The starting design is a nanobody against a Co-chaperone DjlA N-terminal domain-containing protein from Hyalangium, and it lies across a largely acidic surface. Every structure and binding outcome here is computed rather than measured.

Target: MTDSPGLESRFYIEVLKLLLQVITSDDQIAPEELTHFSTVARRWNVPASEADVLMERLKQGQPLPAPDMGLLRSRPQDVMEAARTLVGVDQRIDAEELNMLVQIRELLGI

Starting binder: QVQLVEYGGGSVQAGGYLRLSCVASGSTISSYRMGWYRQAPGKERELVASIRKSGKTFYADSVKGRFTISRDNAKNTVYLQMNSLKPEDTAVYYCAAKKGLFSLDYYWGQGTQVTVSS

A model of the two together, with the target as the first chain:
Amino acid sequence: MTDSPGLESRFYIEVLKLLLQVITSDDQIAPEELTHFSTVARRWNVPASEADVLMERLKQGQPLPAPDMGLLRSRPQDVMEAARTLVGVDQRIDAEELNMLVQIRELLGI
Amino acid sequence: QVQLVEYGGGSVQAGGYLRLSCVASGSTISSYRMGWYRQAPGKERELVASIRKSGKTFYADSVKGRFTISRDNAKNTVYLQMNSLKPEDTAVYYCAAKKGLFSLDYYWGQGTQVTVSS
Repeated sequence: MTDSPGLESRFYIEVLKLLLQVITSDDQIAPEELTHFSTVARRWNVPASEADVLMERLKQGQPLPAPDMGLLRSRPQDVMEAARTLVGVDQRIDAEELNMLVQIRELLGI
Repeated sequence: QVQLVEYGGGSVQAGGYLRLSCVASGSTISSYRMGWYRQAPGKERELVASIRKSGKTFYADSVKGRFTISRDNAKNTVYLQMNSLKPEDTAVYYCAAKKGLFSLDYYWGQGTQVTVSS
């Protein structure tokens, strides 16, 4: 199961789909959030073209494509690590942000 | 650039109630996620309640069922109705605004003291 460069990139594309849906489900997204999400996507080696599609849909209030939950559930601890990175857990986070991480865990069945 | 001012703090006996108001100026709150935080002496500031642009709410476990957050975008005001107050609710209460879940800037009010005596 060695990941090719495209396979790991595909995993993080699906991570972004899930996390951004949960994070932005009934909020407008701020420009600084888009910048932050794009920076994290680049660190995960997600191609800019793929990340830009997701960010543009968020800007327009359009639904994101459905994530591949089978893939995400096959690597649930990696999804949780990515979630903590995206929300900035190494900084102080509030109880509402922690509750969102719990929701993601529940979606993953862990 | 939103400026926030809290009103409605004071002293009350346990079991009592207070209603806090947070009046915003400089920008409309309709585009902000709003929240109430509190900080007791010697403790870290903690989220009490938040309300999203959609009206969806979140409450800390310690206040669920007793506190209600609401927003009136036409009056540019957020409220915190605090019922069944306990001495443990004694704190400075702060109103906060941010545009998204982890926006870089919070806008904070100066705070209002709530004191609940037994």

Numbering is sequential along each chain, with no antibody scheme. The binder's R33 (CDR1) and S50 and R52 (CDR2) converge on target E96, while L101 and F102 (CDR3) rest against target helices around I23. Mutations are always in the binder, and each variant is built on and compared with the incumbent, the best design so far.

Variant 1 is I29F+M34L+Y106N. I29 and M34 in CDR1 have no lasting target contact, and Y106 in CDR3 grazes target D94 and E97. With these mutations, predicted binding holds steady, and the incumbent stays. None of the new residues engages the target, suggesting that these positions contribute little here.

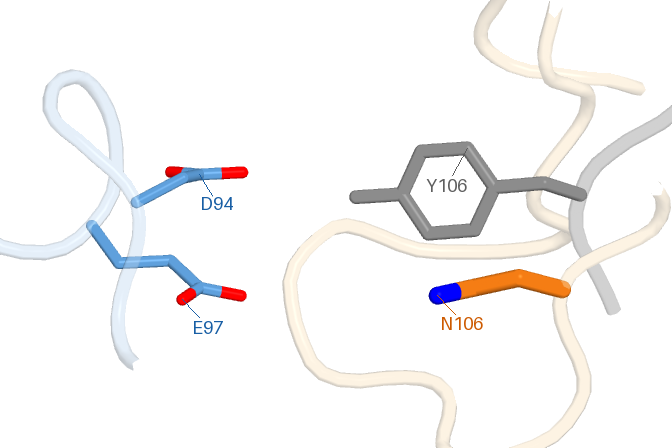
Y106N near target D94 and E97, with the old side chain gray, the new one orange and target residues blue. Throughout, dashed lines are the polar contacts of just the one model drawn; some don't hold up in repeat predictions, and the text doesn't count them.

Variant 2 is K53S+K56Y+L101Y+S103H. In CDR2, K53 hydrogen-bonds to the backbone of target Q28 and K56 leans on target D26. In CDR3, L101 contacts target I23, E33 and E97, and S103 brushes target E32. The modelled complex is likely looser than the incumbent's. No reliable pose emerges, but losing lysines beside an acidic loop and enlarging CDR3 residues could both contribute.

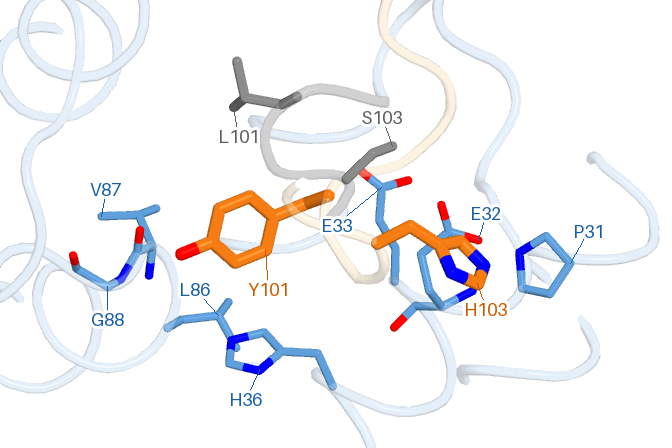
L101Y+S103H laid onto the earlier design's pose, near target E32, E33, H36 and V87.

Variant 3 is S31I, at a CDR1 position with no persistent target contact. This binder matches the incumbent in predicted binding and is not retained. The isoleucine also makes no lasting contact, so its added hydrophobic surface apparently goes unused.

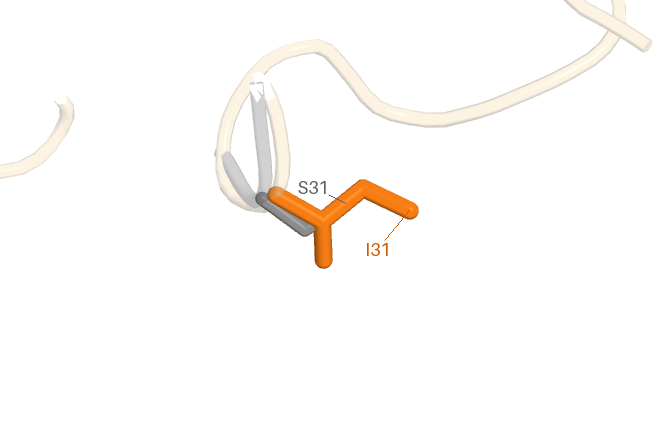
S31I with the old binder laid onto the new pose and no target residue close enough to draw.

Variant 4 is F102L+L104P+D105S, all in CDR3. F102 sits against target I23, H36 and F37, L104 skims target E32, and D105 has no stable contact. Predicted affinity goes up, and this becomes the incumbent. L102 keeps target I23 and F37, adds L86, V87 and E97, and contacts E33, including through a backbone hydrogen bond. P104 and S105 make no lasting contact, and binder K98 loses its salt bridge to target E97. Leucine may fit the hydrophobic pocket better than a flat ring, though proline's stiffness or the removal of a negative charge could also help.

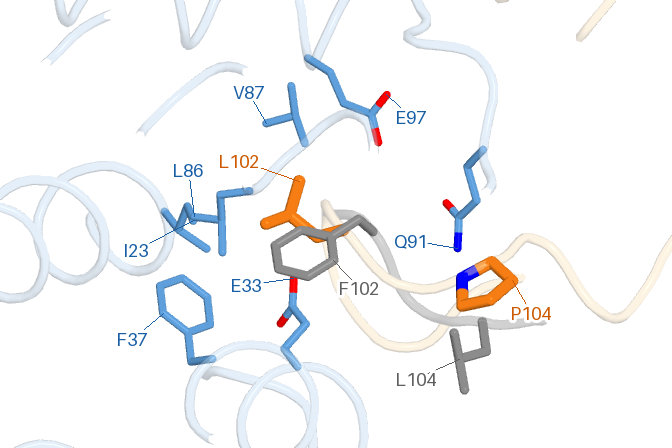
F102L+L104P with target I23, E33, F37, L86, V87 and E97.

Variant 5 is R52Y+S54I+K99R+P104V. R52 forms salt bridges with target D26 and E96, S54 grazes target D26, K99 rests on target E32, and P104 has no steady partner. The change is predicted to hurt binding severely. Y52 hydrogen-bonds to target E96, and both it and I54 touch D26, but the salt bridges are gone. R99 only skims the target, V104 stays clear, and binder Y37 loses its hydrogen bond to target D94. Lost charge pairing at 52 is a plausible cause.

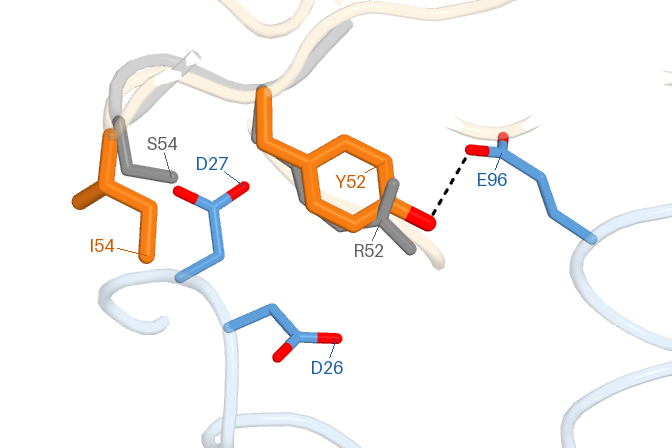
R52Y+S54I with target D26, D27 and E96.

Variant 6 is S50T+S54Y+S103T. These serines respectively hydrogen-bond to target E96, brush D26 and hydrogen-bond to E32. The main finding is a much weaker predicted interaction, with no dependable pose. Each replacement keeps a hydroxyl but adds bulk, so space may be limiting at one or more sites.

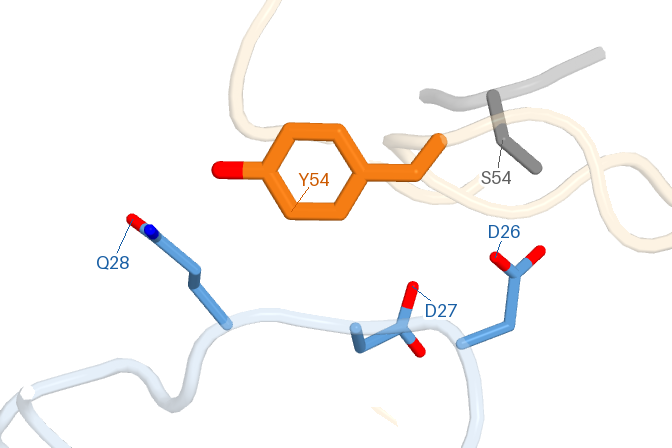
S54Y with target D26, D27 and Q28.

Variant 7 is S54D+G100S+L101K+S103D. S54 lies at the edge of target D26, and G100 grazes target A30, E32 and E33. L101 contacts target E96 and bonds to E33 through its backbone, while S103 hydrogen-bonds to target E32. Introducing these mutations gives far looser predicted binding and an unresolved pose. The new aspartates would face acidic residues, so repulsion is one possible reason.

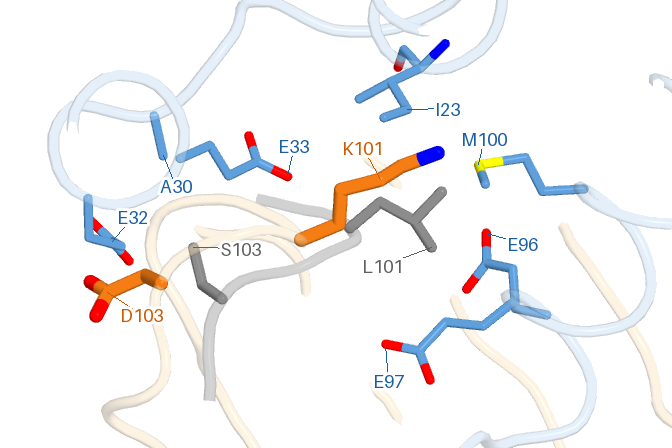
L101K+S103D laid onto the earlier design's pose, near target E32, E33, E96 and M100.

Variant 8 is S50Y alone, replacing a serine that hydrogen-bonds to target E96. The modelled complex is likely much looser than the incumbent's, and the binder cannot be placed reliably. This isolates position 50, where a large ring probably cannot fit and preserve the serine's bond.

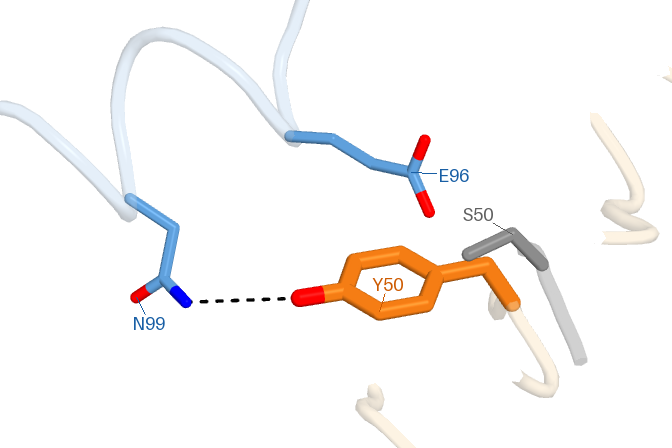
S50Y with target E96 and N99.

Variant 9 is K99E, reversing the charge of a CDR3 residue that rests on target E32. This binder outperforms the incumbent in predicted binding and replaces it. E99 sits near the like charge of target E32, so the local contact does not explain the gain. Elsewhere, binder R33 switches a salt bridge from target D27 to D94, binder K98 switches from target D94 to E97, and binder L102 trades target L86 for M100. The benefit may come from this rearrangement.

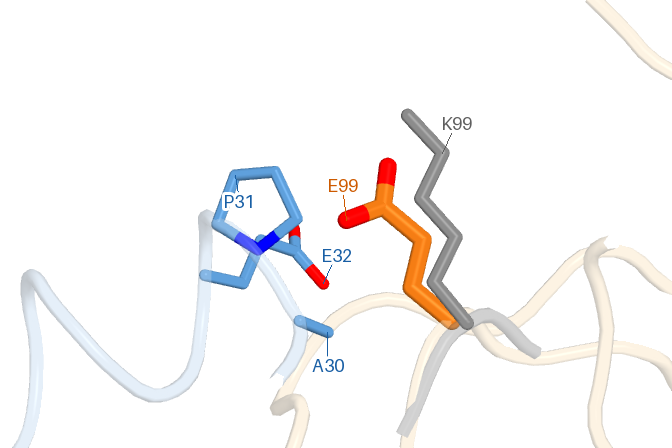
K99E with target A30, P31 and E32.

Variant 10 is T28S+K53R+K56Y. T28 in CDR1 has no lasting contact, K53 hydrogen-bonds with target D27 and Q28, and K56 now forms a salt bridge with target D26. Predicted affinity drops sharply, and no trustworthy pose remains. Tyrosine cannot keep that salt bridge, and K56Y also appears in variant 2, making it a suspect, though it is not isolated.

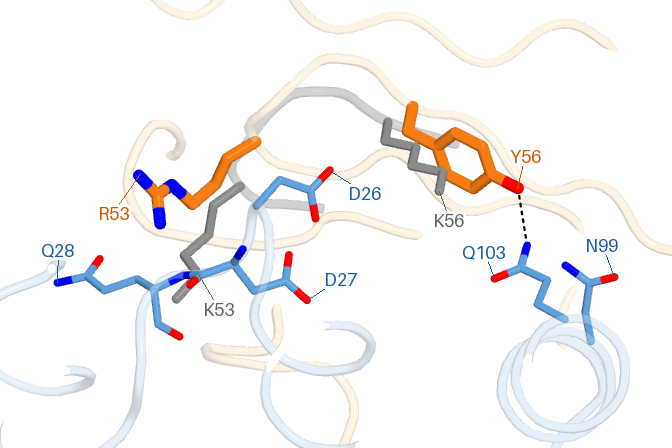
K53R+K56Y with target D26, D27 and Q28.

Variant 11 is S50G+F58L+S105R+Y106H. S50 hydrogen-bonds to target E96, and F58 in CDR2 covers target A95, E96 and N99. S105 now hydrogen-bonds to target E32, and Y106 brushes target D94. The change greatly harms predicted binding and leaves the pose uncertain. Removing both a hydroxyl and an aromatic cover from target E96 may be responsible.

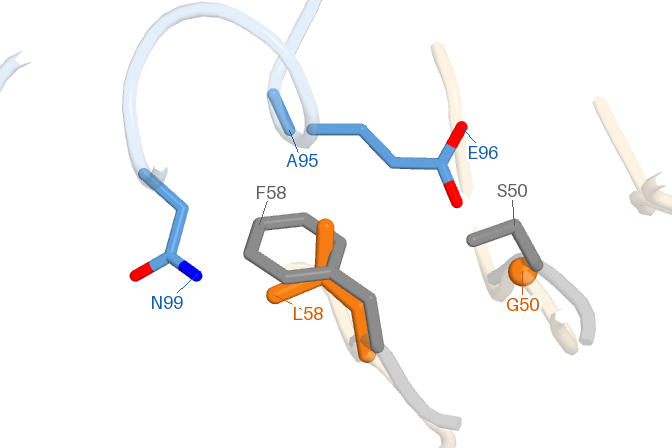
S50G+F58L with target A95, E96 and N99.

Variant 12 is R33H+K98Q+L101A. R33 pairs with target D94 and E96, K98 pairs with target E97, and L101 lies against target E96 and E97. The key result is a far weaker predicted interaction, without a credible pose. The mutations probably strip both charge pairing and packing from the same acidic patch.

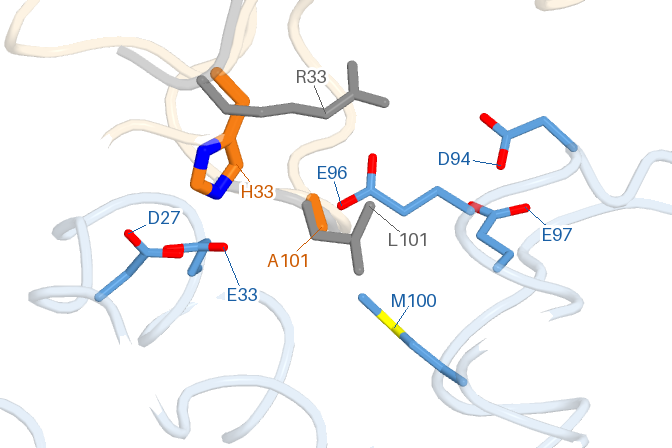
R33H+L101A with target D94, E96, E97 and M100.

Variant 13 is S50G+P104A+S105E. S50 hydrogen-bonds to target E96, while P104 now rests against target E32 and S105 hydrogen-bonds to it. With these mutations, predicted binding is much looser and the pose is undefined. The missing hydroxyl at 50 is again a candidate, as are a more flexible CDR3 and another carboxylate beside target E32.

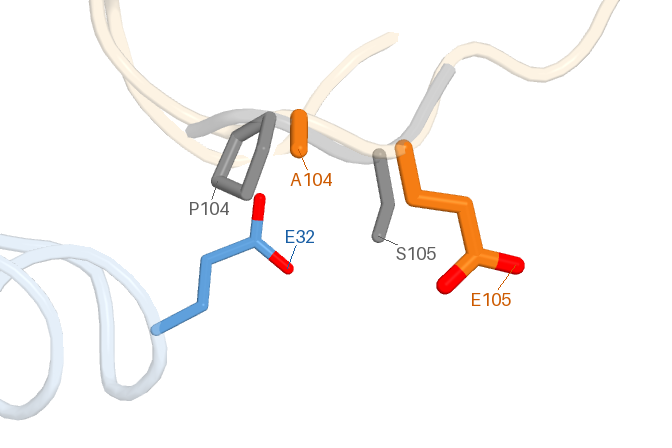
P104A+S105E with target E32.

Variant 14 is I29V+R33Y+M34I+K53R. I29 and M34 have no steady contacts, R33 forms salt bridges with target D94 and E96, and K53 binds target D27 and Q28. The modelled complex is likely tighter than the incumbent's, and all four mutations carry forward. Y33 lies against target E96 and hydrogen-bonds to it, R53 retains its hold on target Q28, and V29 and I34 stay off the interface. Binder L101 trades target E97 for M100, and binder L102 and P104 reach target V89. Binder Y37 and K98 lose their bonds to target D94 and E97. Added nonpolar packing may outweigh the lost polar contacts, but no single mutation can be credited.

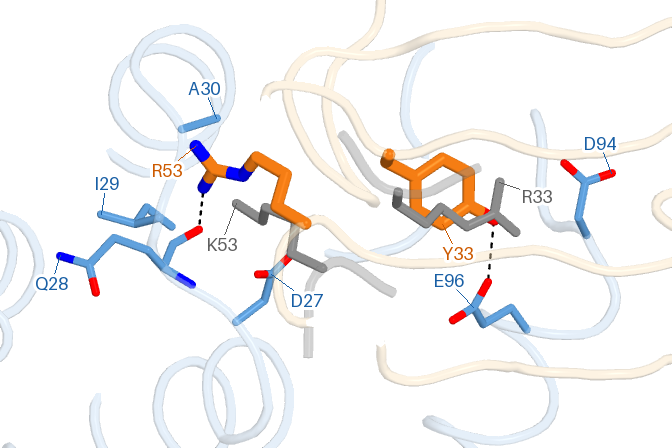
R33Y+K53R with target D27, Q28, D94 and E96.

Variant 15 is R53V+L101H+Y106F. R53 hydrogen-bonds to the backbone of target Q28, L101 sits against target E96 and M100, and Y106 now contacts target R92. This binder underperforms the incumbent in predicted binding. V53 touches target Q28 without the hydrogen bond, F106 disengages, and binder S54 and L102 lose contacts with target D27 and E97, respectively. H101 gains a hydrogen bond to target E97 and binder R52 a salt bridge to target D27, but these apparently do not compensate.

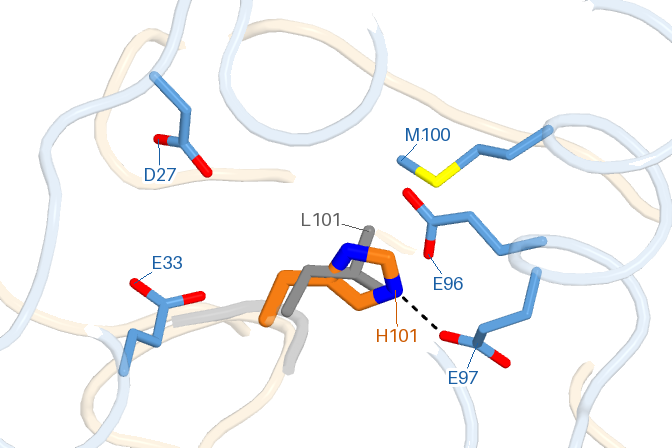
L101H with target E33, E96, E97 and M100.

Variant 16 is S50Y+S54K+L102W. S50 bonds to target E96, S54 now hydrogen-bonds with target D26 and D27, and L102 fills the pocket lined by target I23, F37, V87 and V89. Predicted affinity falls steeply, with no reliable pose. S50Y was enough for such a loss in variant 8, so little can be inferred about the other mutations.

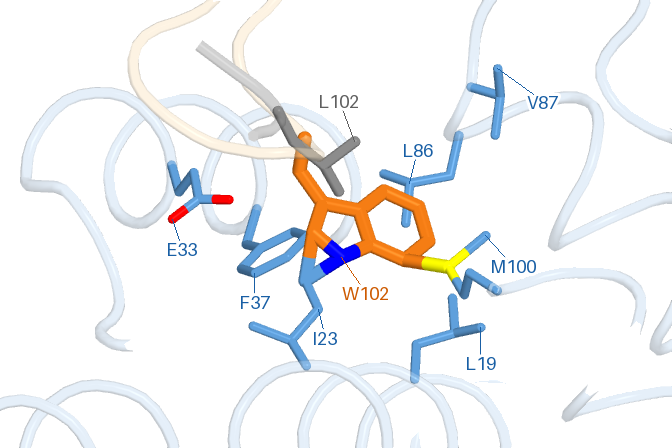
L102W with target I23, F37, L86 and V87.

Variant 17 is Y33Q+R52L+G100S. Y33 hydrogen-bonds to target E96, R52 forms a salt bridge with it and touches target D27, and G100 skims target A30 and E33. The change is predicted to hurt binding badly, and the pose is unresolved. Target E96 would lose an aromatic neighbour and a countercharge, which may explain the result.

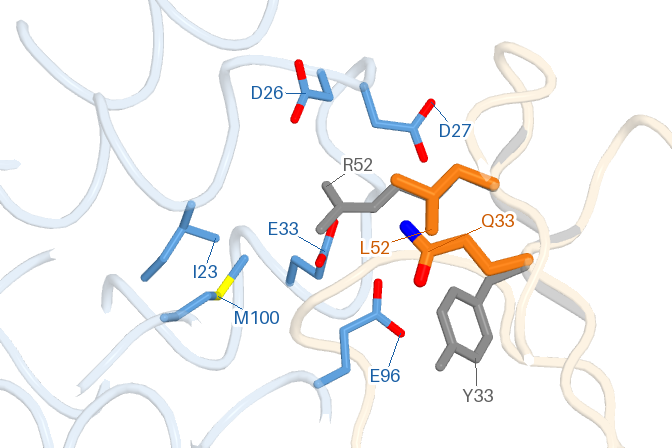
Y33Q+R52L laid onto the earlier design's pose, near target D26, D27 and E96.

Variant 18 is R53F+F58W+L102V. R53 bonds to the backbone of target Q28, F58 covers target A95, E96 and N99, and L102 occupies the hydrophobic pocket. The central finding is a greatly weakened predicted interaction, with no convincing pose. Phenylalanine cannot supply arginine's hydrogen bond, tryptophan may crowd the target helix, and valine may underfill the pocket.

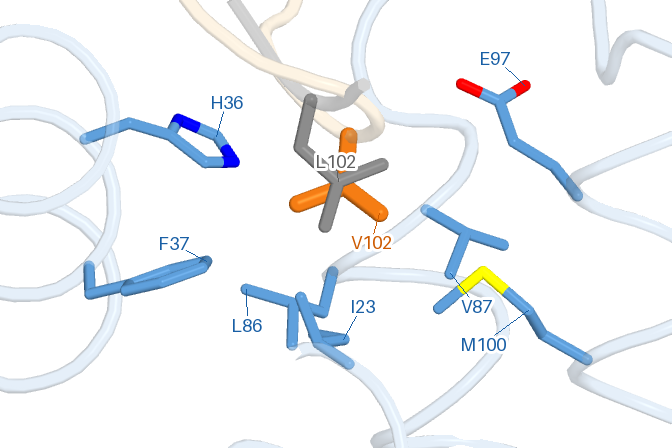
L102V with target I23, F37, V87 and M100.

The best design overall is variant 14, carrying I29V+R33Y+M34I+K53R+K99E+F102L+L104P+D105S. Its predicted binding is far better than the starting design's, although the modelled interface is only moderately confident.

Final binder: QVQLVEYGGGSVQAGGYLRLSCVASGSTVSSYYIGWYRQAPGKERELVASIRRSGKTFYADSVKGRFTISRDNAKNTVYLQMNSLKPEDTAVYYCAAKEGLLSPSYYWGQGTQVTVSS

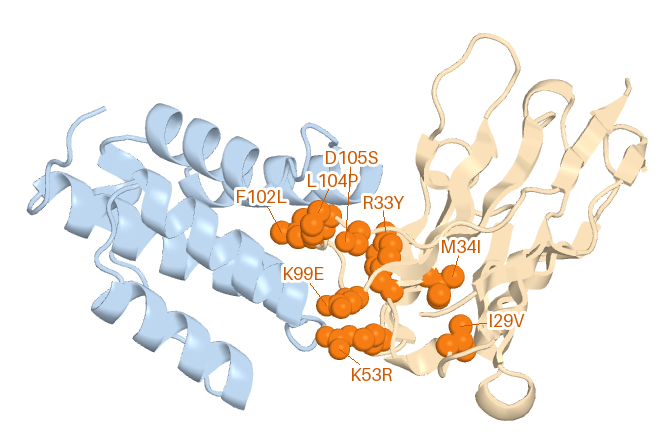
The final complex, with the target pale blue, the binder pale orange and side chains that differ from the start as orange spheres.

The predictions favor a binder that surrounds target E96 with a small hydroxyl at 50, a positive charge at 52, and aromatic rings at 33 and 58. Against the target's D26 to Q28 loop, they favor basic residues at 53 and 56 and a small serine at 54. In CDR3, they favor leucines at 101 and 102, both bonding to target E33 through their backbones, with 102 in the pocket of target I23, F37, V87 and V89. Binder E99, S103, P104 and S105 gather around target E32, and the gain from K99E shows that opposing every target charge is not always favored.

The changes to avoid are replacing S50, especially with a large residue, and, less certainly, removing the charge at 52 or 56, enlarging 54, or substituting the CDR3 leucines. Only S50Y and K99E isolate an interface position, so the remaining preferences are inferences from combined mutations.